Substitutions in a nanobody against a phage Rha family protein

The target, a phage regulatory Rha family protein from an unclassified Sphingobium, possibly a single domain of it: MPDTATLPTIWLDSRELAQRFGRRHHNLLKSIDQLLAQCPAAADHVKYSTYPAIAGLGGTRHVRHALVDRIGFTLLAITLGTTQRDIVFDLLMAFEATANPN

The starting binder, a nanobody: EVQLVESGGGLVQAGGSLRLSCAASGFDISPEDATWYRQAPGKEREWVAAIYSGGSTDYADSVKGRFTISRDNSKNTVYLQMNSLKPEDTAVYYCNVERYLPFGIIAEYWGQGTQVTVSS

Backbone model:
């Protein structure tokens, strides 16, 4: 195998997850918080950050979001208890296609 | 295939200069955000500088005025010009690129690192 290829870490944004699962973003973030409280070892699979968002008066404030890798996403799907298997399948396949872009 | 390769490190005396390069292949770096990090032995990896797709830049306070990040799209390469180097700048420097893909997927790439050693 060539050693010259740079392999990425693949992340999925909590904002996209919220949209896909039809959940409010802050509620999805609470589910991620719950996952980490119940399974602290999952912390390596979640990154928190912030993004600028327009406040209701036109100003800017920083709002948190999260990135999850494949393991984090899988654990989150379990935590959500979702029956939306098509969405879960599509996102897992997106992780696979990105990781192995053959 | 994707490659992200740093170069330009070396040994330099305090007050000297080095230019680091982060050459990308397998994708176009110009629409992506690129970041330099550094890690000294026994310390956590530290954010140093970023260049965003629109061309704006940002720097850690410890390097402002001494380091300049830039991009040459014709060479698909990001640079870090390091001037007025200090011994505390000694570290392995890593290039980081985050590619935004469909479905909210972010592919994060790290280079192998290039050693910068600043002697007093």
């Amino acid at each position: 195998m060539p050693d010259t290829a740079t392999l990425p870490t693949i992340w999925l944004d909590s904002r996209e997850l919220a949209q896909r699962f039809g959940r409010r973003h802050h509620n999805l973030l609470k589910s991620i918080d719950q996952l980490l409280a119940q399974c602290p070892a999952a912390a390596d699979h979640v990154k928190y950050s912030t993004y600028p968002a327009i406040a209701g008066l036109g100003g800017t404030r920083h709002v948190r979001h999260a990135l999850v890798d494949r393991i984090g996403f899988t654990l989150l799907a379990i935590t959500l208890g979702t029956t939306q298997r098509d969405i879960v399948f599509d996102l897992l396949m997106a992780f696979e296609a990105t990781a192995n872009p053959n | 295939e994707v490659q992200l390769v740093e170069s330009g490190g070396g040994l330099v005396q305090a007050g000297g200069s080095l230019r680091l390069s982060c050459a990308a292949s397998g994708f176009d770096i110009s629409p992506e955000d690129a970041t330099w990090y550094r890690q000294a032995p026994g310390k956590e990896r530290e954010w140093v500088a970023a260049i965003y797709s629109g061309g704006s830049t940002d720097y850690a306070d410890s390097v402002k005025g001494r380091f300049t990040i830039s991009r040459d799209n014709s060479k698909n390469t990001v640079y870090l010009q390091m001037n007025s180097l200090k011994p505390e700048d000694t570290a392995v420097y890593y290039c980081n690129v985050e590619r935004y893909l469909p479905f909210g997927i972010i592919a994060e790439y790290w280079g192998q690192g290039t050693q910068v050693t600043v002697s007093s």

The site combines a target strand running from Thr9 to Asp13, neighbouring strands bearing Lys47 and Leu67, and a helix bearing Ala94 and Thr98. The binder's CDR3 lies along the first strand, with its Gly104, Ile106 and Glu108 making backbone hydrogen bonds to target Asp13, Trp11 and Thr9, respectively. The N-terminal segments of the two chains also meet. Nanobody numbering is sequential along the chain shown.

Every structure and binding outcome here is computed, and nothing has been measured. Each trial modifies the best design so far, called the baseline, and is compared with it.

Trial 1 is Y109N, and predicted binding suffers badly. The binder's Tyr109, in CDR3, rests against target Thr6 and Pro8. With asparagine there, no reliable model of the complex emerges, so there are no new contacts to read. The starting design may depend on the ring to steady this end of the loop.

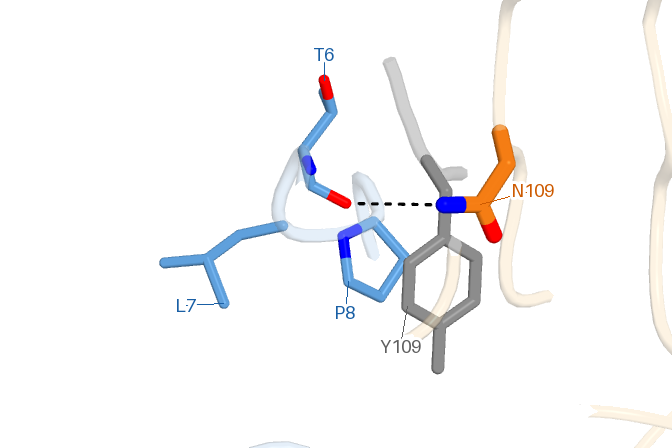
Y109N near target Thr6, Leu7 and Pro8, with the old side chain in gray, the new one in orange and target residues in blue. The close-ups each come from a single predicted structure, whose polar contacts are dashed; some don't hold up in repeat predictions, and the text doesn't count them.

In trial 2, I'd call L101T a predicted loser for binding the target. The binder's Leu101, also in CDR3, only grazes target Thr98, and threonine does the same. The contacts do not explain the loss.

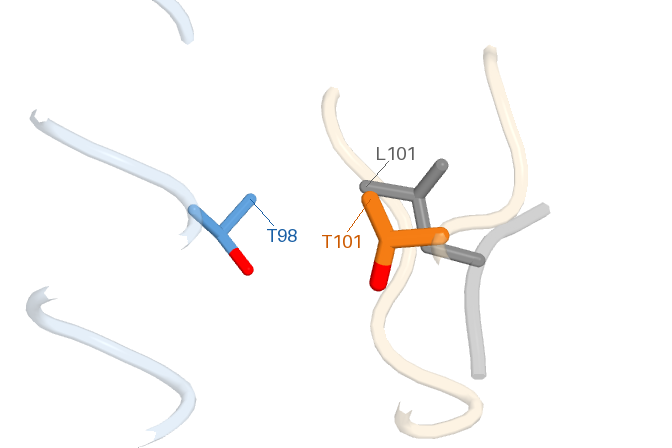
L101T beside target Thr98.

After E98L in trial 3, the predicted affinity is higher. The binder's Glu98, near the start of CDR3, makes only a glancing contact with target Lys47, whereas leucine settles against target Leu67. A charge that is doing little seems to have been traded for a useful hydrophobic contact. In CDR2, the binder's Tyr52 also gains a hydrogen bond to target Thr50 and contact with target Pro52 and His62. E98L is carried forward.

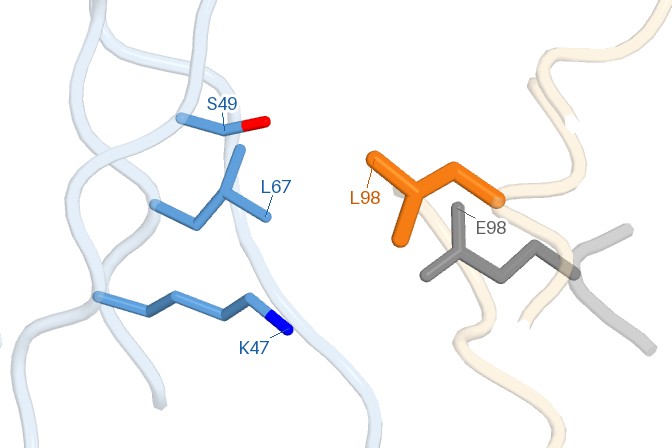
E98L with target Lys47, Ser49 and Leu67.

In terms of predicted binding, trial 4, G104H/A107I, is a long step backward from the baseline. In CDR3, Gly104's backbone hydrogen bond to target Asp13 disappears, and the histidine instead touches and hydrogen bonds to target Glu16. Isoleucine keeps Ala107's contact with target Pro8 and adds target Thr98. The binder's Ile106 gains contact with target Trp11, but several contacts between the N-termini go. Disturbed strand pairing could outweigh the additions, although neither substitution can be blamed individually.

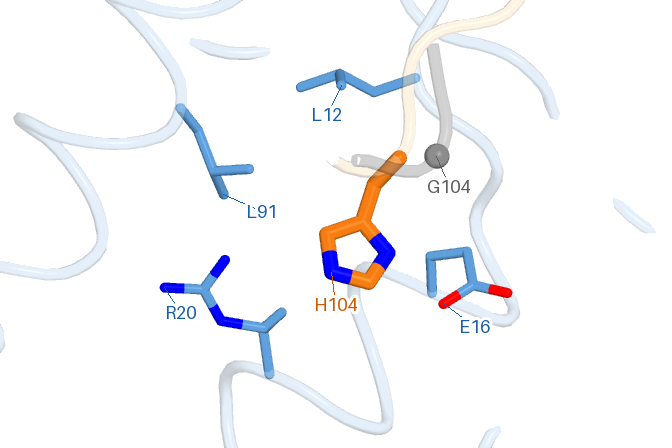
G104H with target Leu12, Glu16, Arg20 and Leu91.

Trial 5 puts L101V/Y109M on the binder: predicted binding is far down against the baseline. Before the change, binder Leu101 brushes target Thr98 and binder Tyr109 lies on target Thr6 and Pro8. Afterwards the complex cannot be modelled with confidence. Both new side chains are hydrophobic, so preserving that character is evidently not enough for this pair.

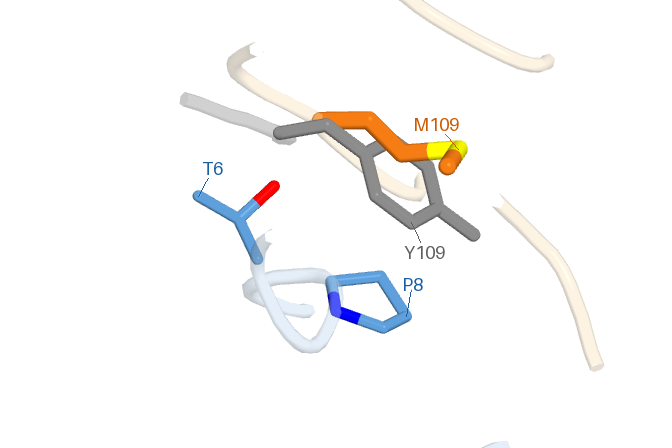
Y109M beside target Thr6 and Pro8.

In trial 6, the Y100F variant's affinity is estimated to be lower than the baseline's. The binder's Tyr100, in CDR3, lightly touches target Asp13, Arg15 and His65, while phenylalanine makes no consistent contact. Binder Tyr52 also loses its hold on target Thr50, Pro52 and His62. Only a hydroxyl has been removed, which suggests that it suits these polar neighbours and may help orient the binder.

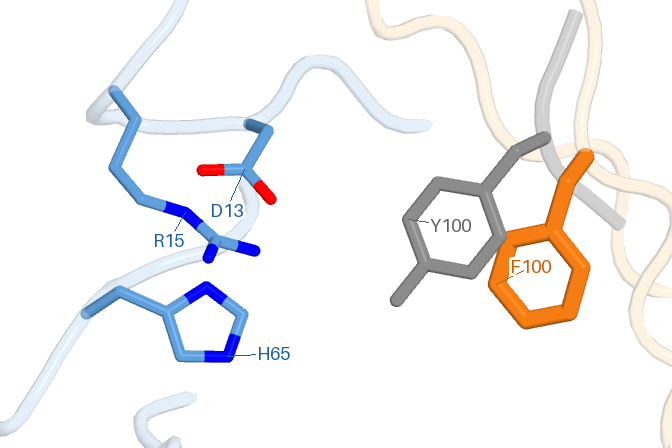
Y100F with target Asp13, Arg15 and His65.

With L101I/E108F in trial 7, predicted binding suffers severely. Binder Leu101 is peripheral, but binder Glu108 pairs through its backbone with target Thr9, hydrogen bonds to target Trp11 and forms a salt bridge with target Lys47. The variant has no dependable bound arrangement. Phenylalanine cannot supply a carboxylate's interactions, a plausible cause, though the change at 101 may contribute.

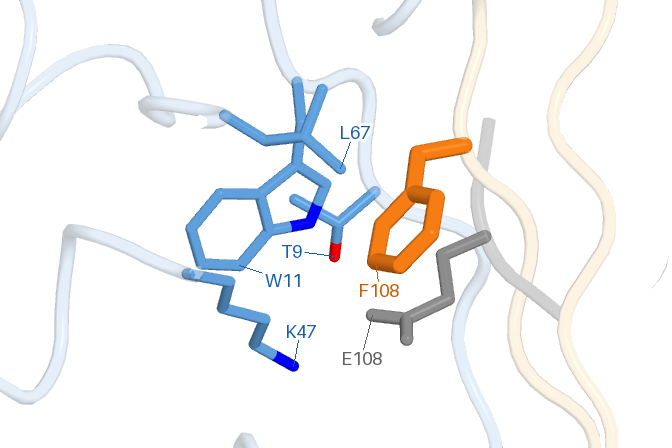
E108F with target Thr9, Trp11, Lys47 and Leu67.

In trial 8, I'd call I105F a predicted winner for binding the target. The binder's Ile105, in CDR3, sits between strand and helix, against target Ile10, Leu12, Ala94 and Thr98. Phenylalanine gives up Ile10, keeps the others and reaches target Phe95. The broad aromatic ring probably fills this mostly hydrophobic hollow better. I105F joins E98L in the baseline.

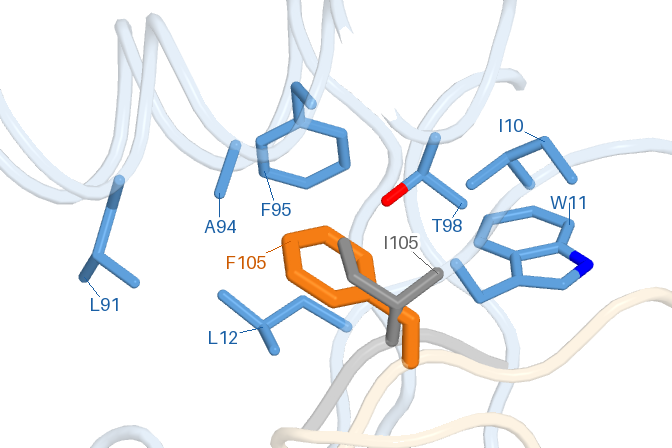
I105F among target Ile10, Leu12, Ala94, Phe95 and Thr98.

After F105L in trial 9, the predicted affinity is lower. Like the ring, leucine touches target Leu12, Ala94 and Phe95, but it exchanges target Thr98 for Ile10. Binder Phe103 picks up target Ala94. Farther away, the baseline's hydrogen bond from binder framework Tyr37 to target Lys47 is lost, as are binder Tyr52's links to target Thr50 and His62. Reaching Phe95 is apparently insufficient, and the ring's size and shape may matter for seating the whole binder.

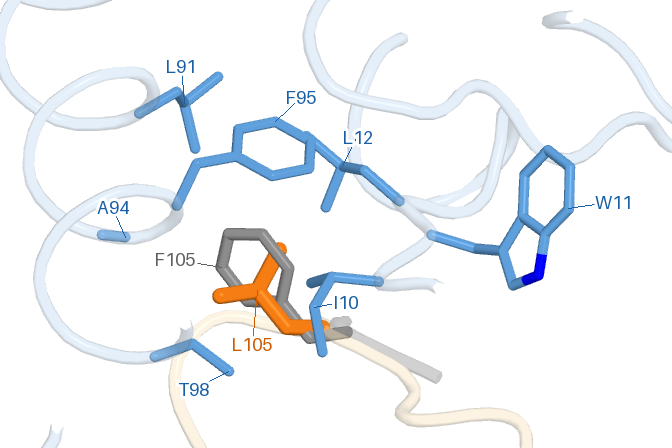
F105L among target Ile10, Leu12, Ala94, Phe95 and Thr98.

In terms of predicted binding, trial 10, E108R, is a major step backward. Arginine retains the backbone hydrogen bond to target Thr9 but loses the glutamate's interactions with target Trp11 and Lys47. Binder Tyr37 and Tyr52 lose their hydrogen bonds to the target too, though binder Phe105 gains target Ile10. This substitution stands alone, so the inference is firmer than in trial 7: the surface beside Lys47 appears to favor a negative charge.

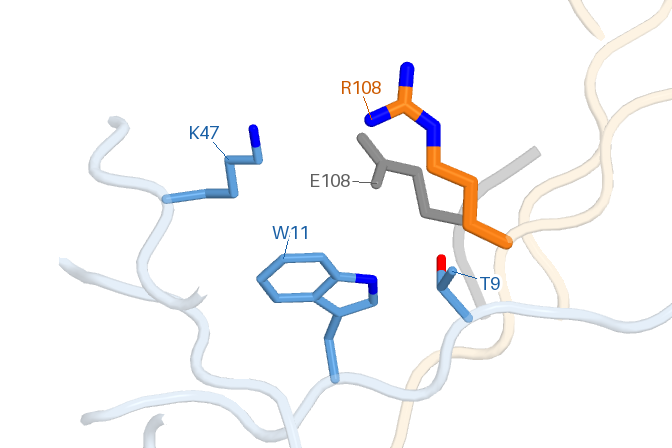
E108R with target Thr9, Trp11 and Lys47.

Trial 11 puts L101D on the binder: predicted binding is down against the baseline. Aspartate skims target Thr98 just as leucine does. Elsewhere, hydrogen bonds form between the N-termini, but binder Glu1 comes close to the like-charged target Asp3, and binder Tyr37 and Tyr52 lose their hydrogen bonds to the target. The local contact explains little. Leucine may help shape CDR3, which would fit the losses with threonine and in the paired valine and isoleucine trials.

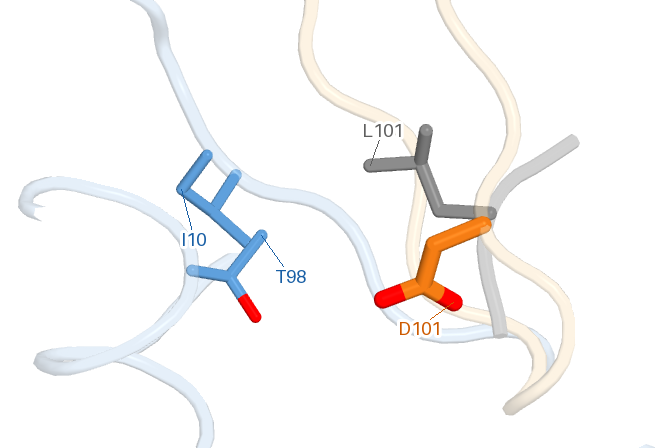
L101D near target Ile10 and Thr98.

In trial 12, the F105N variant's affinity is estimated to be lower than the baseline's. Asparagine keeps only target Thr98, giving up the ring's contacts with target Leu12, Ala94 and Phe95, and binder Ile106 comes away from target Leu67. A small polar amide is probably a poor filling for a nonpolar hollow.

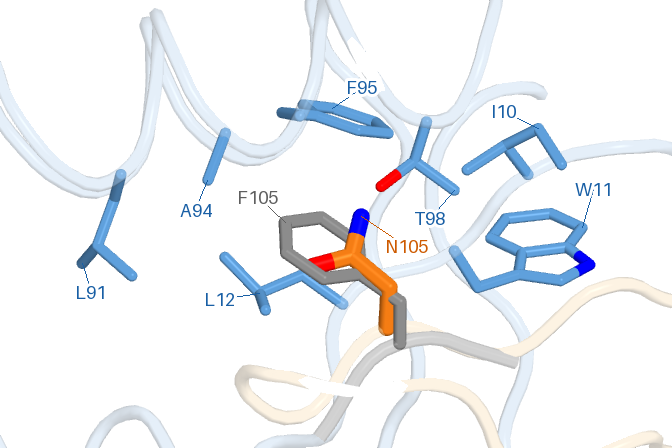
F105N among target Leu12, Ala94, Phe95 and Thr98.

Trial 13 returns to Y109N, and predicted binding is essentially unaffected. In this baseline the binder's Tyr109 leans only on target Pro8, and asparagine does likewise. Compare trial 1, where the same substitution costs a great deal. With Leu98 and Phe105 in place, the binder may rely less on this end of CDR3. A substitution's effect depends on its background. The baseline keeps tyrosine.

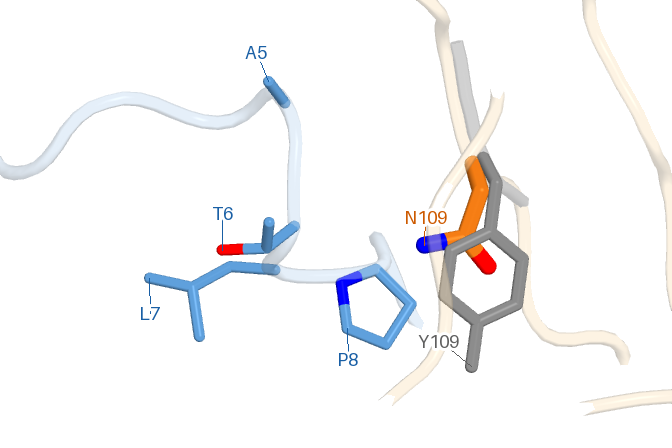
Y109N near target Ala5, Thr6, Leu7 and Pro8.

In trial 14, I'd call Y109F neutral for predicted binding. Phenylalanine keeps the tyrosine's contact with target Pro8 and adds target Thr6, with no evident benefit. Neither the hydroxyl nor, judging by trial 13, the ring seems necessary in this background, and the baseline is unchanged.

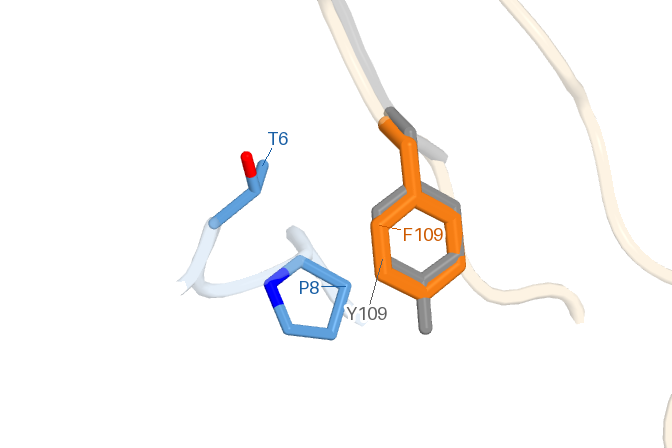
Y109F beside target Thr6 and Pro8.

After Y52F/F103L in trial 15, the predicted affinity is higher. In CDR2, phenylalanine loses the tyrosine's hydrogen bond to target Thr50 but still lies against target Thr50, Pro52 and His62. In CDR3, Phe103 only brushes target Leu12 and Glu16, and leucine does the same while also grazing target Arg20. The hydrogen bond appears dispensable in this pair, but the contacts do not account for the gain, and neither substitution is tested alone. Both are carried forward.

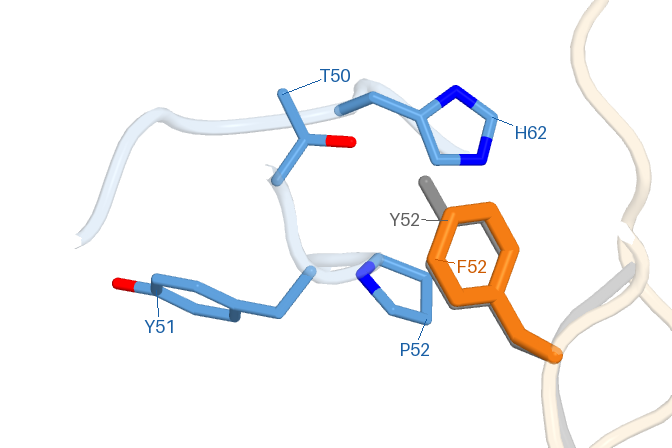
Y52F with target Thr50, Tyr51, Pro52 and His62.

In terms of predicted binding, trial 16, D58N/F105I, is a step backward. At binder position 58, in CDR2, asparagine touches target His62 as aspartate does. Isoleucine at 105 regains target Ile10 but loses target Phe95, and binder Ile106 loses target Leu67. Trial 8 makes removal of the ring the likelier cause, though D58N is not isolated.

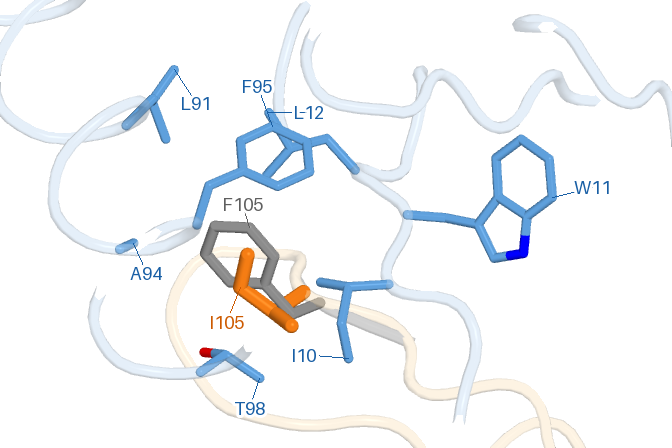
F105I among target Ile10, Leu12, Ala94, Phe95 and Thr98.

Trial 17 puts I106L on the binder: predicted binding is flat against the baseline. Leucine preserves the backbone hydrogen bond to target Trp11 while giving up isoleucine's contacts with target Asp13 and Leu67. The backbone pairing may matter more here than the exact shape of the side chain. Isoleucine stays.

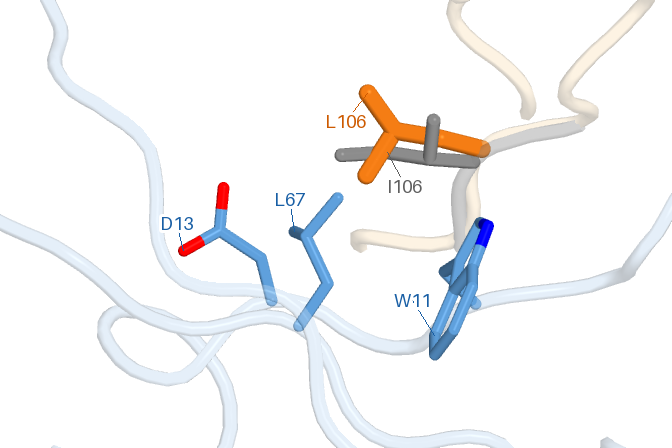
I106L with target Trp11, Asp13 and Leu67.

In trial 18, the L98M/E108D variant's affinity is estimated to be far lower than the baseline's. Where binder Leu98 presses on target Leu67, methionine only grazes target Lys47, Ser49 and Leu67. Aspartate keeps the glutamate's hydrogen bonds to target Thr9 and Trp11 and its salt bridge to target Lys47, but no longer lies snugly against that lysine. Binder Tyr37 loses its hydrogen bond to Lys47, and binder Ile106 loses target Asp13. Looser packing at 98, a shorter reach at 108, or both could be responsible.

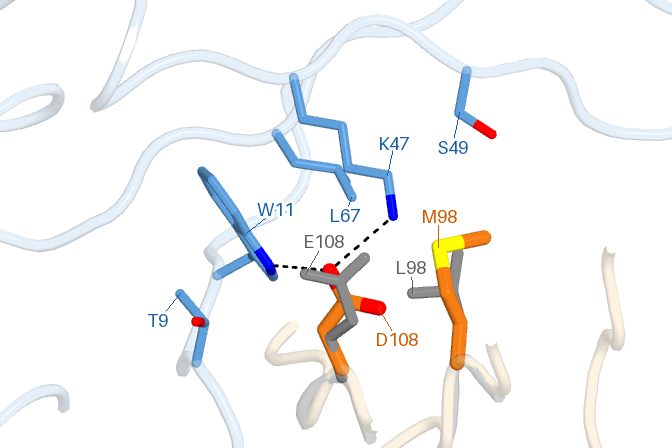
L98M/E108D with target Thr9, Trp11, Lys47, Ser49 and Leu67.

The best design overall comes from trial 15 and carries Y52F/E98L/F103L/I105F. It is predicted to bind far better than the starting nanobody, and its interface is modelled with confidence.

Its sequence: EVQLVESGGGLVQAGGSLRLSCAASGFDISPEDATWYRQAPGKEREWVAAIFSGGSTDYADSVKGRFTISRDNSKNTVYLQMNSLKPEDTAVYYCNVLRYLPLGFIAEYWGQGTQVTVSS

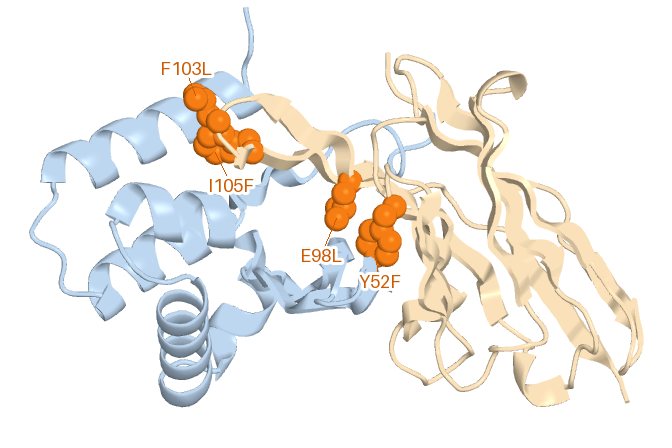
The whole final complex, with the target in pale blue, the binder in pale orange and the side chains that differ from the start as orange spheres.

For this target, the predictions favor a CDR3 whose backbone pairs with target Asp13, Trp11 and Thr9 through binder positions 104, 106 and 108. Around that pairing, they favor phenylalanine at 105 in the hollow lined by target Leu12, Ala94, Phe95 and Thr98, leucine at 98 against target Leu67, and glutamate at 108 facing target Trp11 and Lys47. Binder Tyr37 also hydrogen bonds to that lysine. In CDR2, an aromatic ring at 52 covers target Thr50, Pro52 and His62, with phenylalanine favored in combination with binder Leu103.

The predictions also favor keeping binder Tyr100 and Leu101, despite their faint contacts. Position 106 accepts isoleucine or leucine, and 109 accepts tyrosine, phenylalanine or asparagine once Leu98 and Phe105 are present. They argue against a smaller or polar side chain at 105, a positive charge at 108 and, on the evidence of paired substitutions only, added bulk at 104 and 107 or an aromatic ring at 108.